# A minibinder against a Microthrix methyltransferase type 11 domain-containing protein

Target sequence: MIRDLPVVIGCPAHGPPDGLSADHPLRTIARDAAFDPDAWTDERRRQLIALFDTLAEDWSSRDVPGREAPILDALDRGLAAAPSTERRVAIDVGAADGINDRHLTPTFPDLITLDLSLEMLRRATDHVTNRVQADGSGLPVADRSVDVILLINAFLFPIEIERVLAPNGVLIWVNSRGAATPIGLPSNDVDQALPGEWAGVASSAGWGTWSVHWRS

Starting binder, 92 residues: MSLEEILENMERTPMSREEFEEEYDKDDGFAQLFIVGKKVIIFYGRGFFVAKDADDLEFIIRLMERRAPPDDPEVKRQLEVLREILEKAREE

Predicted complex (target, then binder):
Amino acid sequence: MIRDLPVVIGCPAHGPPDGLSADHPLRTIARDAAFDPDAWTDERRRQLIALFDTLAEDWSSRDVPGREAPILDALDRGLAAAPSTERRVAIDVGAADGINDRHLTPTFPDLITLDLSLEMLRRATDHVTNRVQADGSGLPVADRSVDVILLINAFLFPIEIERVLAPNGVLIWVNSRGAATPIGLPSNDVDQALPGEWAGVASSAGWGTWSVHWRS
Amino acid sequence: MSLEEILENMERTPMSREEFEEEYDKDDGFAQLFIVGKKVIIFYGRGFFVAKDADDLEFIIRLMERRAPPDDPEVKRQLEVLREILEKAREE
């Protein structure tokens, strides 16, 4: 059950910079990853690597002031609502070049930056110390070993998320453009996709939406 | 997470150079790279190898060059990244 929190960081009067449309094929692929595990084939994976490799050179141009609002709000209010526990092992899955990780490392100093595209990871600088090339559907970590998974505009692989999260671990889910985010899902769909019983909180901040999920 | 904690929590078996070479040569599978500064963990098949220094990196690069399909862009990119890490390790 997701509990909605009141909005405290309002939407800017100007829109975010142009990006991929809400009807982009990535939206279908993102939904398939969450709800149809057979759709994540080797062919699809290779096509996505090729796509993101071509996008890597200009990736940072998508980062503008204010885009971080849902990340910061999730860290501030979302984690506060989750069970209180030590959270040492955090992975930003689908992190691309790690541009958002500068907002995460103050909270998670040993953050792991994980992406399928090596071209993205080789462009990472300053705030990224642990880089992992991996498919999010097959994370190279043991069952129940991860305290925090961050999915910021990233594909949801719900069976793998459930496998790797520690008993009191959390999933932090962010759609930087809210419903317009191509690689994204509504928070209730994330809850529906996760195996077993989950609780969480959600809100909007700036242009985006976020939710934090934990086992109930 | 420290490197030691990561290694302790792997589902896969740590391998020597010889064990990794044997595993890597069995098929045309996909390797995954975990990069920590100048160190690299290479996951393949049932296990992984930790490349701790330049000699280990040279070993892995030669192994991957021997098998790499010429038109596989993912393996080519992995080699490019490994060569960059090796070059930095040699420059001190």

The site centres on a target strand, where Arg131 and Gln133 form backbone hydrogen bonds with binder Ile35 and Leu33. Binder helix 4 lies against target Leu118, Glu119 and Arg122, while the binder's N-terminal region reaches target Arg88, Val89, Ile112 and Ala142.

All structures and mutation effects here are computational predictions, not measurements. Each mutant is made from, and compared with, the best design so far, called the template.

## The paired strand and helix 4

If p.Ile35Val + p.Glu74Arg is made, the binder is predicted to bind the target far worse. In the template, binder Ile35 also rests against target Arg131, and binder Glu74 hydrogen-bonds to target Gln133. The mutant cannot be placed reliably on the target, so neither the shorter side chain nor the charge reversal can be singled out. The template stays.

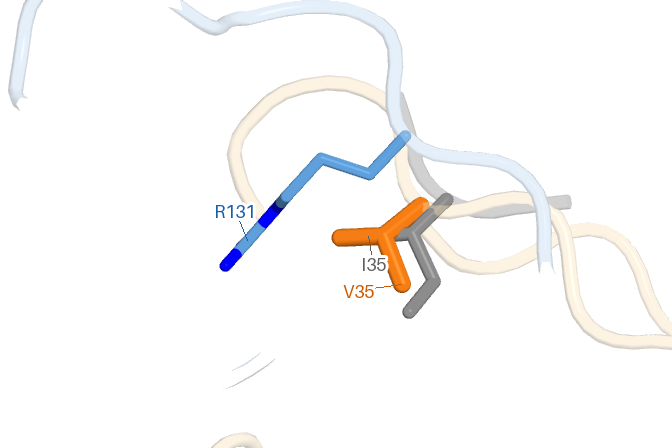
The p.Ile35Val mutation beside target Arg131, with the old side chain gray, the new one orange and the target blue. Throughout, dashed lines are the polar contacts of just the one model drawn; only those that persist from model to model count as bonds in the text.

I'd call p.Phe34Trp + p.Arg77Ser a predicted winner for binding the target. On binder strand 1, Phe34 touches target Val132; the larger Trp34 keeps that contact, reaches target Ile112 and hydrogen-bonds to target Asn130. On helix 4, Ser77 gives up arginine's salt bridges to target Asp53 and Glu119 but hydrogen-bonds to Asp53. Binder Gln32 also gains a bond to the backbone of target Asp135. This comparison cannot divide the credit, and both mutations enter the template.

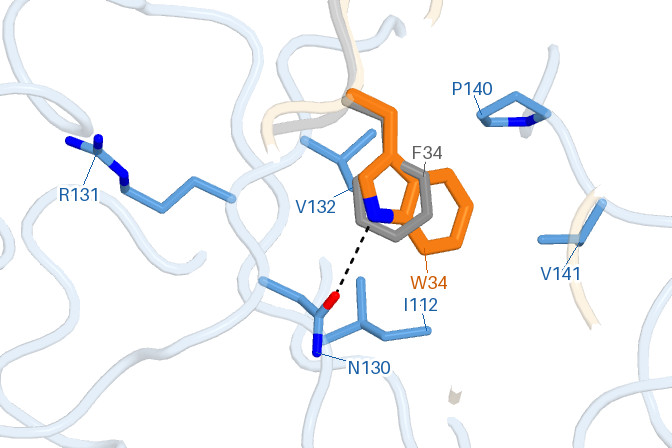
The p.Phe34Trp mutation among target Ile112, Asn130, Val132, Pro140 and Val141.

With p.Val81Tyr, the binder's modelled hold on the target tightens. Val81, on binder helix 4, contacts only target Leu118 in this template, whereas tyrosine spans target Leu118 and Arg122. The ring probably helps by covering both the leucine and the long arginine side chain. Nearby, binder Glu74 gains contact with target Arg46, and binder Ser77 leaves Leu118. Tyr81 is carried forward.

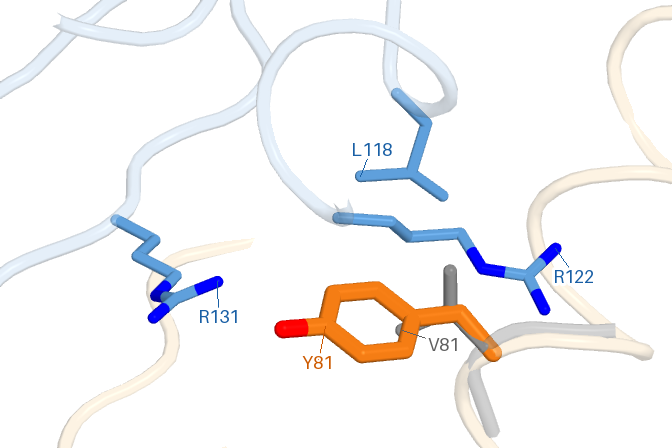
The p.Val81Tyr mutation with target Leu118, Arg122 and Arg131.

## The binder's sheet and its flanks

What p.Phe48Ile produces is tighter predicted binding. Neither residue at this position on binder strand 3 touches the target consistently. Elsewhere, binder Glu11 gains contact with target Ala142, while binder Met1 leaves target Val89 and binder Gln32 loses its bond to target Gly138. These shifts do not clearly explain the gain. Ile48 joins the template.

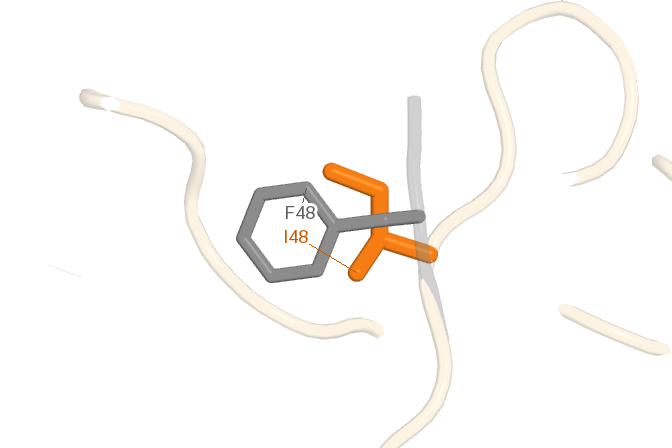
The p.Phe48Ile mutation, with no target residue near enough to draw.

Where p.Trp34Phe is made, the binder's computed affinity falls sharply. In the template, Trp34 lies against target Ile112, Val132, Pro140 and Val141 and hydrogen-bonds to Asn130; phenylalanine retains only Val132. Binder Gln32 also loses its bond to target Asp135, and binder Phe43 parts from target Pro140. This reversion isolates the value of tryptophan, whose broad ring and NH donor seem to suit a hydrophobic patch with a polar edge. Trp34 stays.

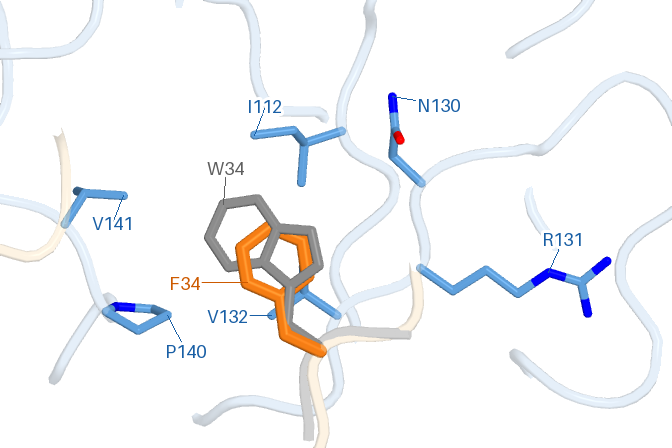
The p.Trp34Phe mutation among target Ile112, Asn130, Val132, Pro140 and Val141.

If p.Gly37Lys is made, the binder is expected to bind much worse. Gly37, in the loop after binder strand 1, only grazes target Thr129. Lysine adds a salt bridge to target Asp110 and backbone hydrogen bonds to target Thr129 and Asn130. However, binder Met1 trades target Ile112 for other contacts, and binder Gln32 loses target Ala134 and Asp135. Glycine may allow a loop shape that seats the rest of the binder better, and the template keeps it.

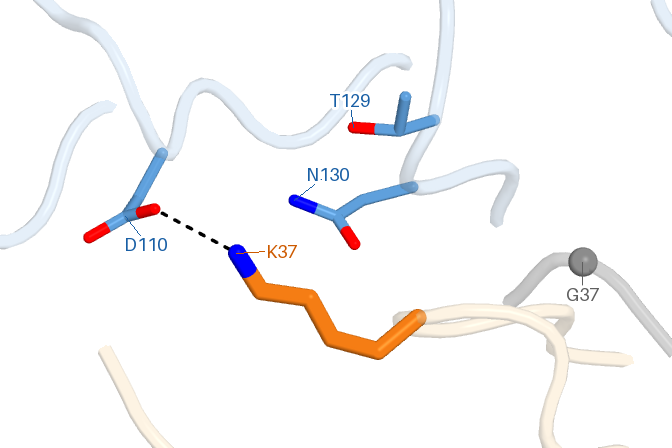
The p.Gly37Lys mutation near target Asp110, Thr129 and Asn130, with the old binder laid onto the new pose.

I'd call p.Asn9Glu + p.Ile35Val a heavy loser for predicted binding. On binder helix 1, Asn9 shares a backbone hydrogen bond with target Ala142; Glu9 instead forms a salt bridge with target Arg88 and touches target Val89. Binder Val35 preserves the backbone bond to target Arg131. Both mutants carrying Val35 fare badly, which casts suspicion on it, but neither tests it alone. The pair is dropped.

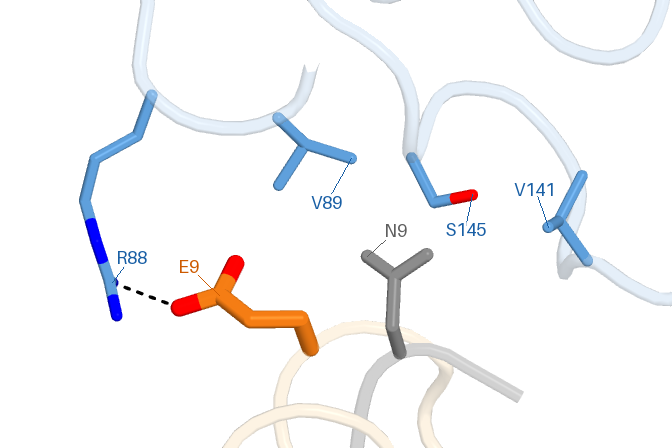
The p.Asn9Glu mutation with target Arg88, Val89, Val141 and Ser145.

With p.Gly37Asn + p.Ser77Trp, the predicted hold on the target loosens greatly. In the template, binder Gly37 skims target Thr129, and binder Ser77 now hydrogen-bonds to target Glu119. The mutant has no dependable bound arrangement from which to read contacts. Lost loop flexibility, crowding at helix 4, or both could be responsible. Neither mutation is kept.

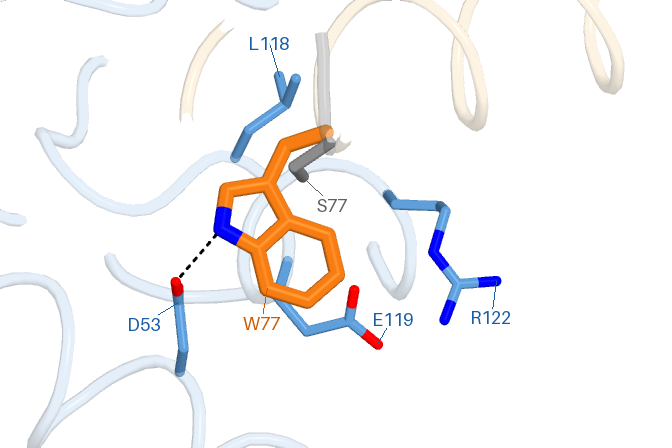
The p.Ser77Trp mutation with target Asp53, Leu118, Glu119 and Arg122.

What p.Val36Thr produces is essentially unaltered binding in the prediction. Valine and threonine have similar branched shapes, and at this position on binder strand 1 each merely brushes target Thr129 and Asn130. The added hydroxyl appears to find no useful partner. The template retains Val36.

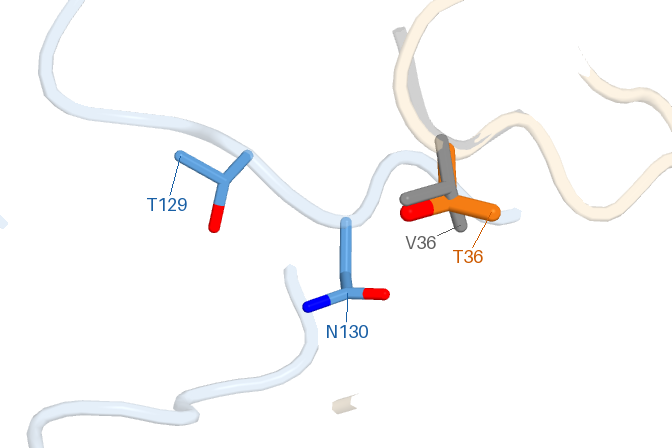
The p.Val36Thr mutation beside target Thr129 and Asn130.

## Around target Gln133 and within the binder's body

Where p.Tyr24Phe + p.Glu74Asn is made, predicted affinity climbs. In the template, binder Glu74 forms a salt bridge with target Arg45 and touches target Ile49. The shorter, neutral Asn74 keeps Ile49 and exchanges the bridge for a hydrogen bond to target Gln133. Residue 24, on binder helix 2, has no persistent target contact in either form. Binder Phe30 newly settles against target Ile49, Leu116 and Ala134, and this hydrophobic packing may explain the gain, though either mutation could cause it. Both are carried forward.

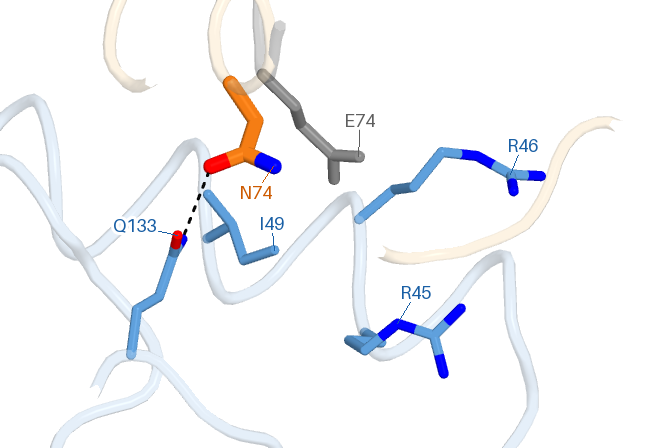
The p.Glu74Asn mutation with target Arg45, Arg46, Ile49 and Gln133.

If p.Ile35Tyr + p.Asn74Ser is made, the binder is predicted to bind far worse. Binder Tyr35 keeps the backbone bond and adds packing against target Leu118 and Arg131. Binder Ser74 still touches target Ile49 but no longer bonds to target Gln133. Binder Phe30, Ser77 and Glu80 also lose contacts with target Gln133, Glu119 and Arg122, respectively. The bulky ring may displace helix 4, or serine may be too short to reach its partner. The template is unchanged.

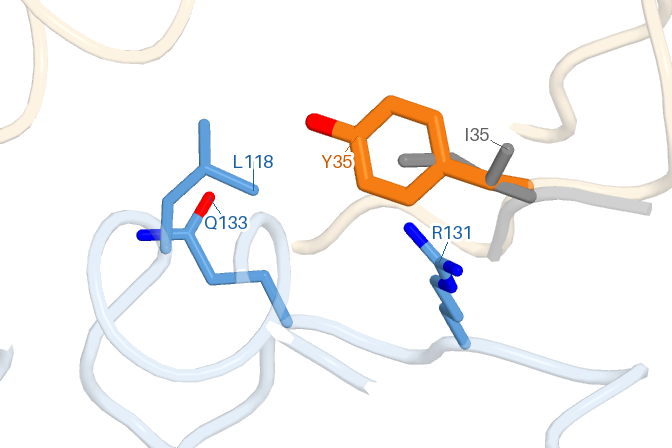
The p.Ile35Tyr mutation with target Leu118, Arg131 and Gln133.

I'd call p.Thr13Lys + p.Ile42Met a winner for computed binding. Binder residue 13 lies in a loop and residue 42 on strand 2, and neither makes lasting contact with the target before or after. The contacts therefore leave this result unexplained. Both mutations enter the template.

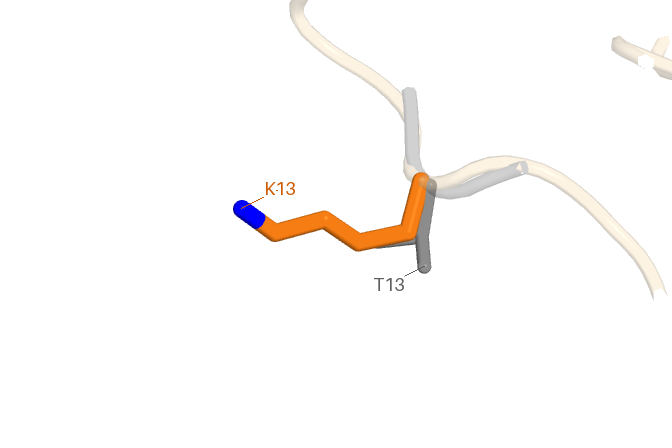
The p.Thr13Lys mutation, with no target residue close enough to show.

## The target helix at Leu118 and the neighbouring strand

With p.Tyr81Asp, the modelled hold on the target loosens severely. Binder Tyr81 covers target Leu118 and Arg122, whereas the aspartate mutant yields no trustworthy placement. An acid might look attractive beside arginine, but this short, charged side chain probably cannot replace the ring's packing over leucine. Tyr81 stays.

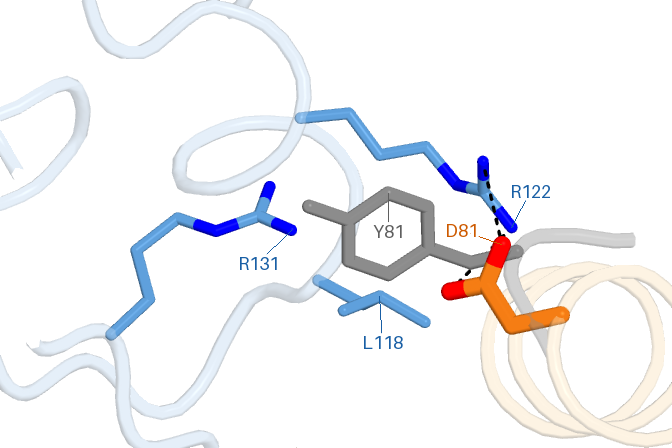
The p.Tyr81Asp mutation with target Leu118, Arg122 and Arg131.

What p.Glu11Arg + p.Tyr81Trp produces is much weaker predicted binding. In the binder loop, Arg11 keeps the contacts with target Ala142 and the Asp143 backbone while removing a like-charge pairing with Asp143. Binder Trp81 retains tyrosine's partners and adds target Leu121 and Arg131. Yet binder Met1 loses its bond to target Asn130, and binder Trp34 leaves target Val141. The larger ring may shift the binder, although Arg11 could equally be responsible. Neither mutation is adopted.

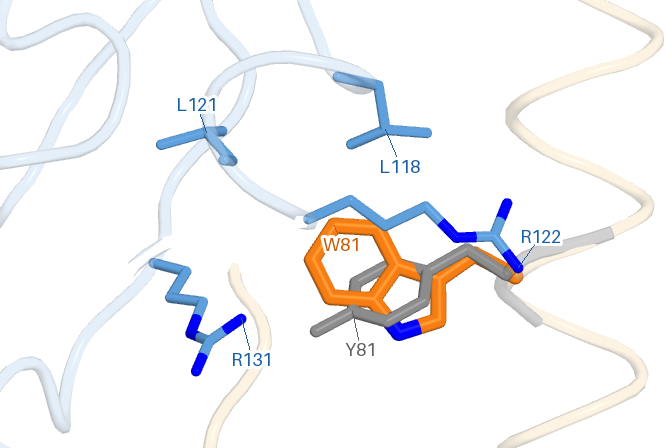
The p.Tyr81Trp mutation among target Leu118, Leu121, Arg122 and Arg131.

Where p.Leu33Arg is made, expected affinity drops steeply. On binder strand 1, Arg33 preserves leucine's backbone pairing with target Gln133 and adds a hydrogen bond to that residue. Binder Tyr81 gains a bond to target Arg131, but binder Asn74 and Gln78 both lose theirs to Gln133. Arginine seems to compete with helix 4 for the same polar partner. Leu33 is retained.

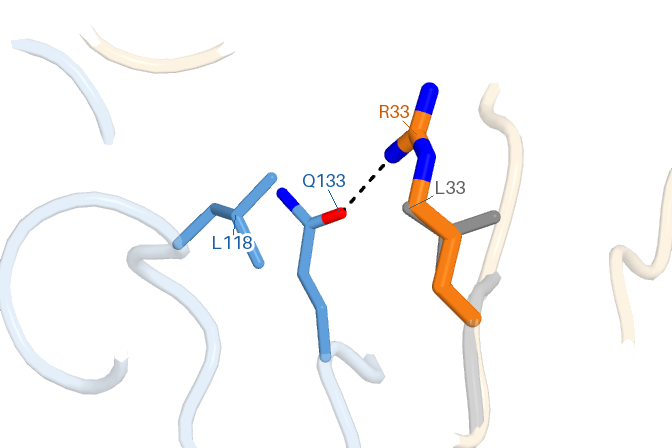
The p.Leu33Arg mutation beside target Leu118 and Gln133.

## The whole interface

The best design carries p.Thr13Lys + p.Tyr24Phe + p.Phe34Trp + p.Ile42Met + p.Phe48Ile + p.Glu74Asn + p.Arg77Ser + p.Val81Tyr. It is predicted to bind far better than the starting binder, and its interface is modelled with confidence.

Its sequence: MSLEEILENMERKPMSREEFEEEFDKDDGFAQLWIVGKKVIMFYGRGIFVAKDADDLEFIIRLMERRAPPDDPNVKSQLEYLREILEKAREE

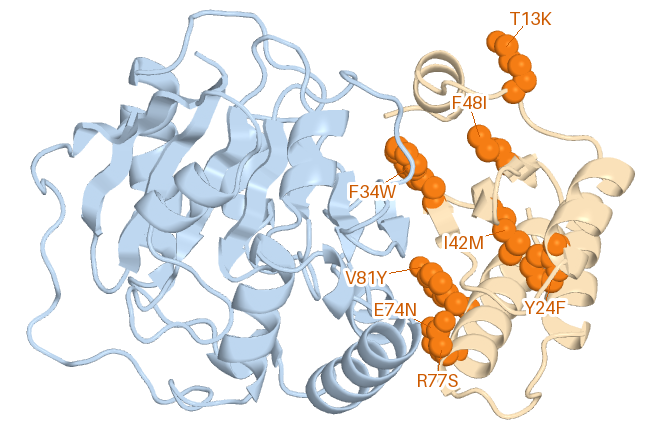
The whole complex, with the target pale blue, the binder pale orange and side chains that differ from the start as orange spheres.

The predictions favor a binder strand that pairs with target Arg131 and Gln133 through Ile35 and Leu33, with tryptophan at binder position 34 covering target Ile112, Val132 and Val141 and bonding to Asn130. They also favor tyrosine at binder position 81, across target Leu118 and Arg122. Single mutations support both aromatic choices, as well as Ile48 away from the interface. Less directly supported are binder Phe30 against target Ile49 and Leu116, neutral amides at binder positions 74 and 78 facing target Gln133, and a small polar residue at binder position 77.

On the binder, the predictions favor keeping Gly37 and Ile35 and avoiding arginine at 33 or aspartate at 81. Extra salt bridges and larger rings deserve caution wherever they come at the expense of established contacts elsewhere.